Q: The target is a bacterial ferric uptake regulator (Fur) family protein: MVLDLLWMEKSHLSARDIFEKLNSRGRSIGHTSVYQNLEALQSAGVIECLDRANGRLYGYRSDPHSHLTCLDSGEIEDIDVELPQDLLDQIQQRTGFRIESYTLQLNGRRLLER

The starting design is a 93-residue minibinder: SEAMQRRIDGMSDEERMELLRESIRELRRVIEEEGASPSLRRYFNQMVEGVERGDFALALRKTMRGLDLTRRPRRRELLAQIGYILYLAVVNQ

This is the structural model for those sequences.
Amino acid sequence: MVLDLLWMEKSHLSARDIFEKLNSRGRSIGHTSVYQNLEALQSAGVIECLDRANGRLYGYRSDPHSHLTCLDSGEIEDIDVELPQDLLDQIQQRTGFRIESYTLQLNGRRLLER
Amino acid sequence: SEAMQRRIDGMSDEERMELLRESIRELRRVIEEEGASPSLRRYFNQMVEGVERGDFALALRKTMRGLDLTRRPRRRELLAQIGYILYLAVVNQ
Repeated sequence: MVLDLLWMEKSHLSARDIFEKLNSRGRSIGHTSVYQNLEALQSAGVIECLDRANGRLYGYRSDPHSHLTCLDSGEIEDIDVELPQDLLDQIQQRTGFRIESYTLQLNGRRLLER
Repeated sequence: SEAMQRRIDGMSDEERMELLRESIRELRRVIEEEGASPSLRRYFNQMVEGVERGDFALALRKTMRGLDLTRRPRRRELLAQIGYILYLAVVNQ
């Protein structure tokens, strides 16, 4: 089913990718059923939908969180990164704001391995 | 599992709700017997609260968080079963 696939893949997929992966695994499901399930899950706040140049991508986490985008492939990963408290303190001191939440949106390329 | 999902697909709404309640009771017992992290206990309690209020989307989100926190096969099996029932409740609204 749609949610299992998103959870297992840990990545962000288009509706077409989801359809193709579900049907390649022997599950017979129509395009309409995939889109209806995605709409229901997104409307209920269970999954997230991200707009990108190549269309909409869906990810299994909907809580506020951070992303890492691979600039070479366009793949998007969920990451858990916390800023050091001293950096947050410096920002609060400079701005005069109490910081209550944040997310990071990182863009990069894979490091070369030799 | 696919077999578990097919079995639940064949159930009535009332049968699914009874299975959901049974699965929650069993998972609570397993957590109490084995001990669990404060985070897993918190997500479990939030899932239960969601079910009691009829907020199946909230319950499902907390179930997914619980699945990320445990590698124990029995907990994962129960969480996956709970999650599938809740998923059906959300998509069939």

Where do they meet?

A: Binder helices 4 and 5 cover a largely hydrophobic patch formed by target L3, W7, L41, A44, V46 and Y60, bordered by the target's acidic D4, D63 and D80. All structures and outcomes here are computed, not measured.

Q: In the first trial, is the predicted effect of D68E + R76L on affinity positive, negative or null?

A: Null, so the start remains the working design. Binder E68 keeps aspartate's hydrogen bond to target Y60 but loses the one to W7 and the salt bridge with K10. Binder position 76 also lets go of target W7, at no apparent net cost.

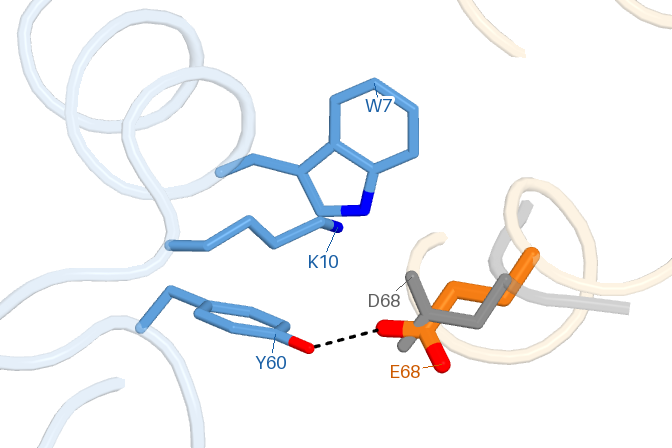
D68E beside target W7, K10 and Y60, with the old side chain gray, the new one orange and target residues blue. Here and below, any dashes link polar atoms that lie close in one sampled model; the text counts only contacts that most of the models share.

Q: Does Y87N leave predicted binding better or worse?

A: Better, and it is kept. The tyrosine touches target M1, L3 and L41 and hydrogen-bonds to N37; asparagine touches only L3. Binder Q5 gains a hydrogen bond to target R27. Perhaps the smaller side chain lets the binder settle more comfortably.

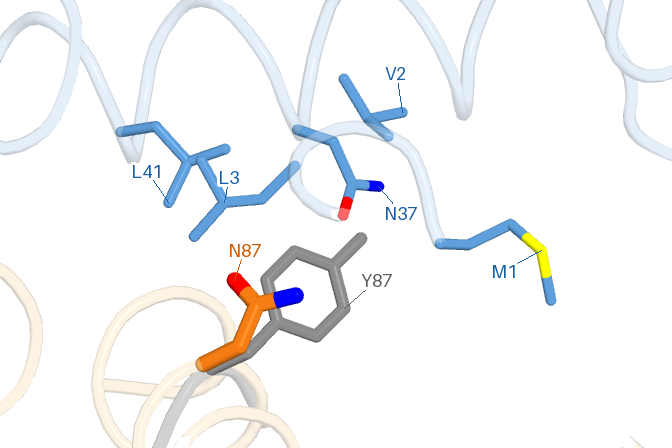
Y87N with target M1, L3, N37 and L41.

Q: Is D68G bad news for predicted binding?

A: Neither good nor bad, so it is not adopted. Glycine gives up the contacts with target W7, K10 and Y60. Binder L67 and R76 also leave that tryptophan, while binder R65 moves against it. The aspartate appears dispensable.

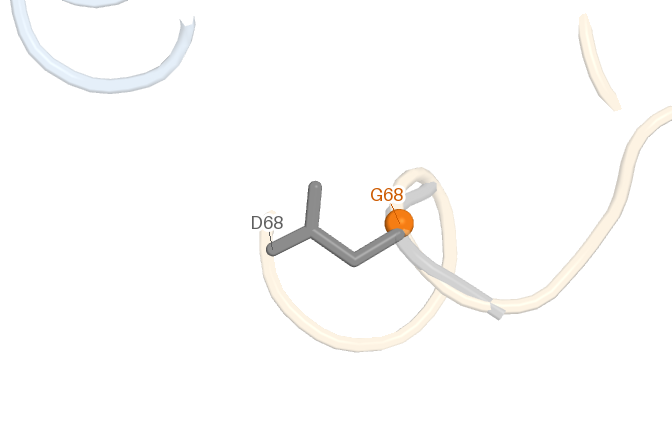
D68G, with the old binder laid onto the new pose.

Q: Does R65D + D68L strengthen or weaken the modelled complex?

A: It weakens it greatly. Binder L68 rests against target W7 without aspartate's polar bonds. Binder D65 escapes the like-charge pairing with target R61 but finds no steady partner. An acid may sit poorly near target D63, though neither substitution is isolated.

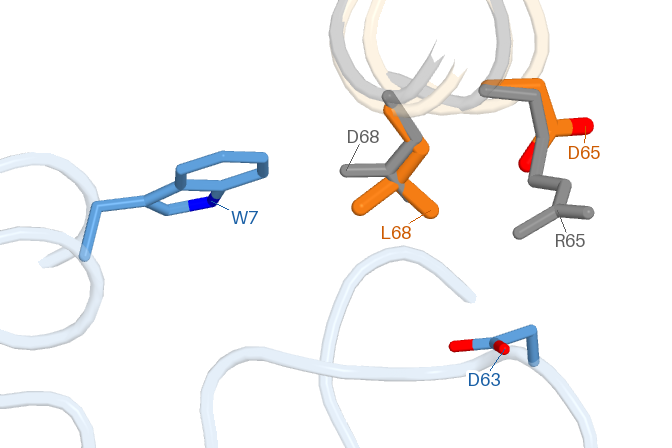
R65D + D68L near target W7 and D63, with the old binder laid onto the new pose.

Q: Is the expected effect of R61H on affinity positive, negative or null?

A: Strongly negative. Binder R61 lies against target V46, whereas histidine contacts target D63 instead. The short ring probably cannot replace arginine's long, flexible stem against the valine.

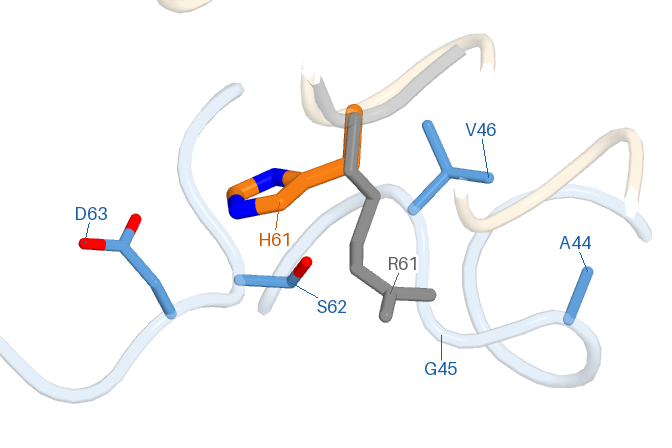
Binder R61H with target A44, G45, V46 and D63.

Q: Is predicted binding better or worse with E2K?

A: Neither, and the working design stands. Binder E2's salt bridge with target R27 becomes a like-charge encounter, and binder Q5 loses its bond to that arginine. These contacts seem to matter little.

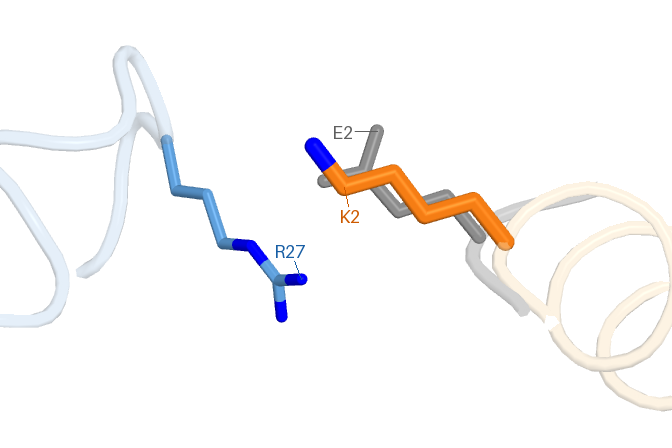
E2K beside target R27.

Q: Is A57N bad news for the modelled interaction?

A: Yes. Both side chains touch target A44, but with asparagine, binder R61 and R65 gain contacts while binder D68 loses its bonds to target W7 and K10. The larger, polar residue may shift helix 4 unfavorably.

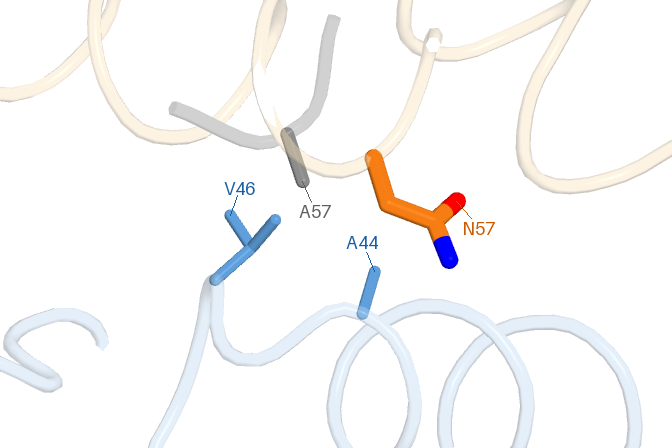
A57N with target A44 and V46.

Q: Does S12N + N87Y strengthen or weaken the predicted complex?

A: It weakens it. Binder position 12, in a loop, has no steady target contact either way. The restored tyrosine regains target M1, L41 and N37 and is the likelier cause, since its earlier removal helps by itself.

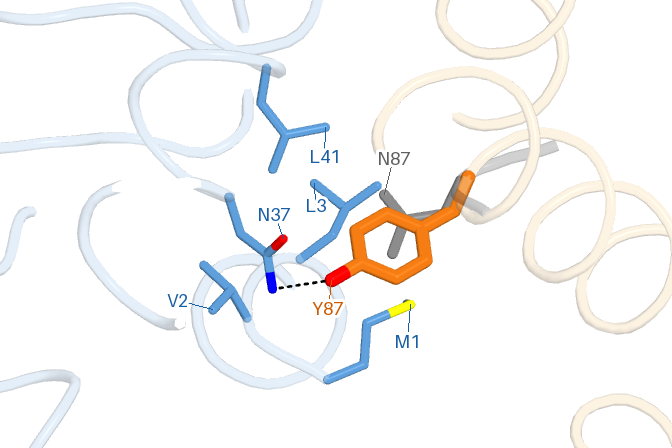
N87Y with target M1, L3, N37 and L41.

Q: Is the computed effect of D68T + R76M on affinity positive, negative or null?

A: Negative. Threonine loses aspartate's polar bonds and only grazes target W7 and Y60, while methionine drops arginine's contact with W7. The D68G trial tolerates similar losses, so they do not explain this result.

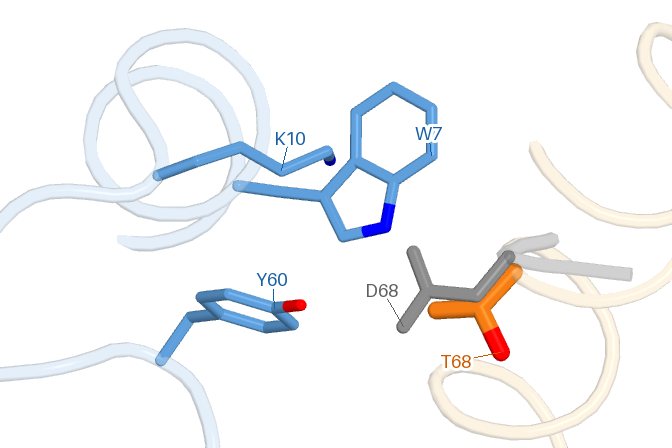
D68T near target W7, K10 and Y60.

Q: Does D68R leave predicted binding better or worse than the working design's?

A: Better, and it joins Y87N. Arginine gives up aspartate's polar bonds but stretches along target W7, Y60 and R61 to form salt bridges with target D63 and D80. Reaching those acids plausibly outweighs the like charge of target R61.

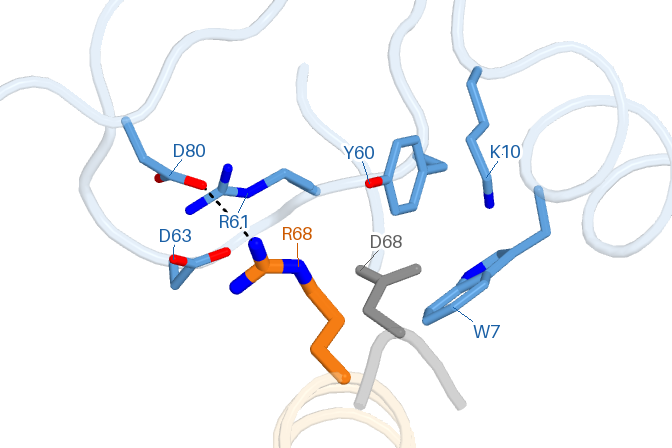
D68R among target W7, Y60, R61, D63 and D80.

Q: Is R61K + L67K bad news for expected affinity?

A: Neither good nor bad, so both are left out. Binder K61 still touches target V46, moves its backbone hydrogen bond from target A44 to G45, and bonds to target S62. Binder K67 swaps leucine's contact with target W7 for a salt bridge with D4, while binder Q5 loses its bond to that acid. The trades appear to balance.

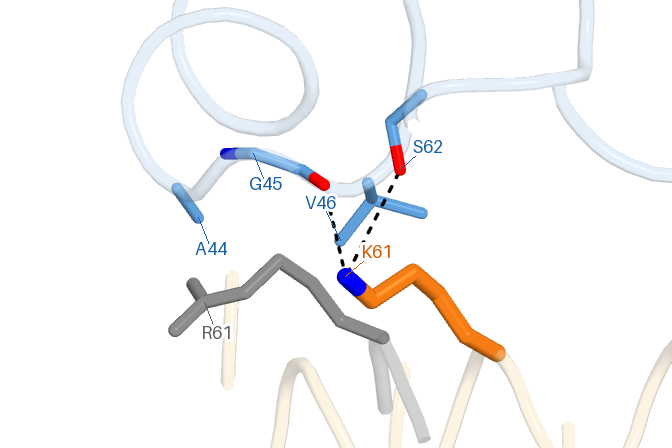
Binder R61K with target A44, G45, V46 and S62.

Q: Does L60M + L88A strengthen or weaken the computed complex?

A: It weakens it sharply. Methionine touches target L3 and V46 as leucine does, and binder position 88 has no steady target contact before or after. Elsewhere, binder N87 leaves target L3, and binder Q5 shifts from target D4 to M1. Either a poorer hydrophobic fit or lost support within the binder could be responsible.

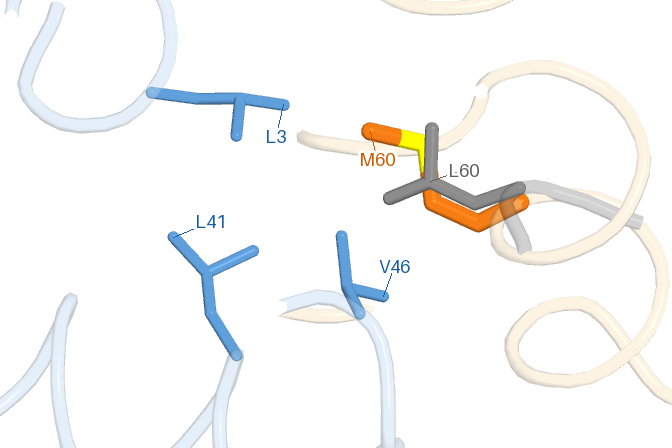
L60M with target L3, L41 and V46.

Q: Is the predicted effect of G83K + A89I on affinity positive, negative or null?

A: Positive, and both helix 5 substitutions carry forward. Where glycine has no steady contact, lysine forms a salt bridge with target D4. Binder position 89 stays off the target, while binder M64 gains contact with target V46 and Y60. The charge pair is a tempting explanation, but isoleucine may contribute.

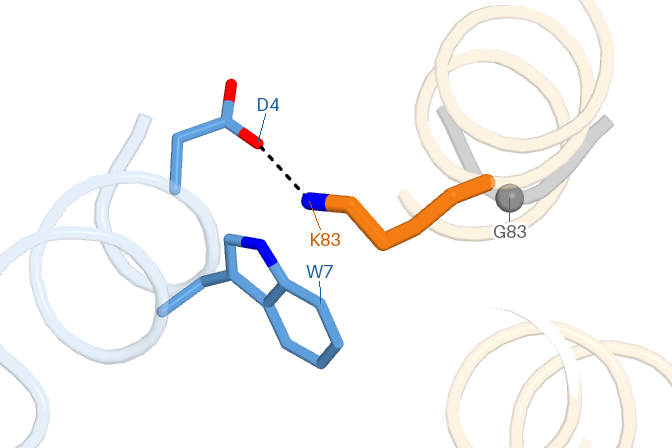
G83K beside target D4 and W7.

Q: Is modelled binding better or worse with R7L + N87Y?

A: Worse. Neither residue at binder position 7, in helix 1, engages the target. Tyrosine again adds contacts with target M1, L41 and N37, suggesting that more contact need not mean a better fit.

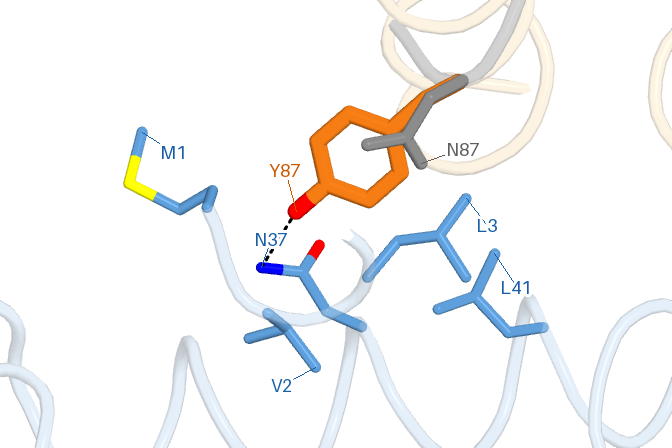
N87Y beside target M1, L3, N37 and L41.

Q: Is L40F + R76I bad news for predicted binding?

A: No, it is good news, and both are kept. Neither binder position, in helices 3 and 5 respectively, holds a target contact before or after. Binder K83 gains contact with target L3, and binder M64 leaves target V46. The contacts offer no clear explanation; the effect may be indirect.

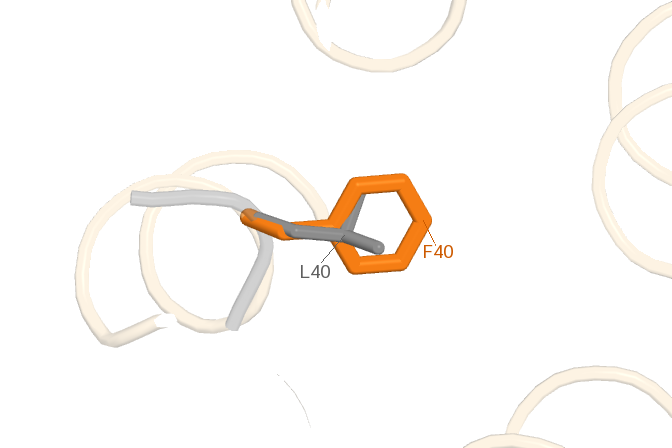
L40F in the binder.

Q: Does E26R + L58A strengthen or weaken the modelled complex?

A: It does neither, so the working design is unchanged. These binder positions, in helices 2 and 4, make no lasting target contact with old or new side chains.

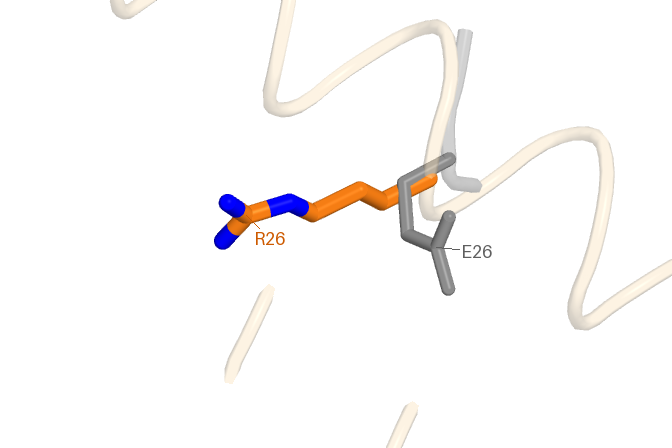
E26R in the binder.

Q: Which design is best overall?

A: The one carrying L40F + D68R + R76I + G83K + Y87N + A89I. It is predicted to bind far better than the start, with a confidently modelled interface: SEAMQRRIDGMSDEERMELLRESIRELRRVIEEEGASPSFRRYFNQMVEGVERGDFALALRKTMRGLRLTRRPRRIELLAQIKYILNLIVVNQ

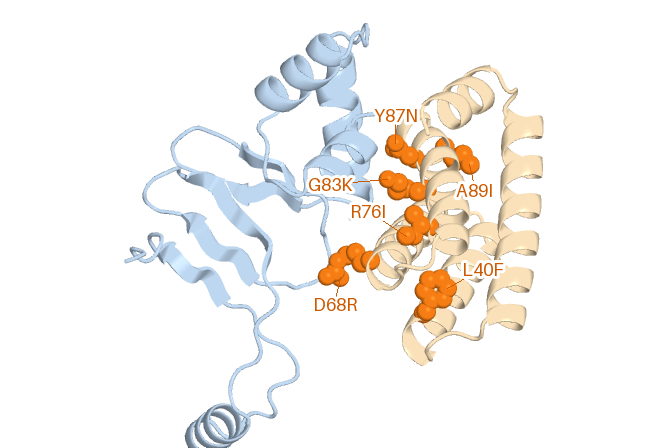
The final complex, with the target pale blue, the binder pale orange and side chains that differ from the start as orange spheres.

Q: What does this target want from a binder?

A: The predictions favor a hydrophobic center, with binder L60, M64 and L67 covering target L3, W7, V46 and Y60, and binder V91 against target N37 and L41. Around it they favor long, positive side chains: binder R61 along target V46, binder R68 reaching past target W7 and Y60 to D80, and probably binder K83 paired with target D4. Smaller residues suit two binder positions, alanine at 57 and asparagine at 87.

In the binder, the predictions argue against histidine at 61, asparagine at 57 and tyrosine at 87. They also disfavor R65D + D68L, D68T + R76M and L60M + L88A, though only as pairs.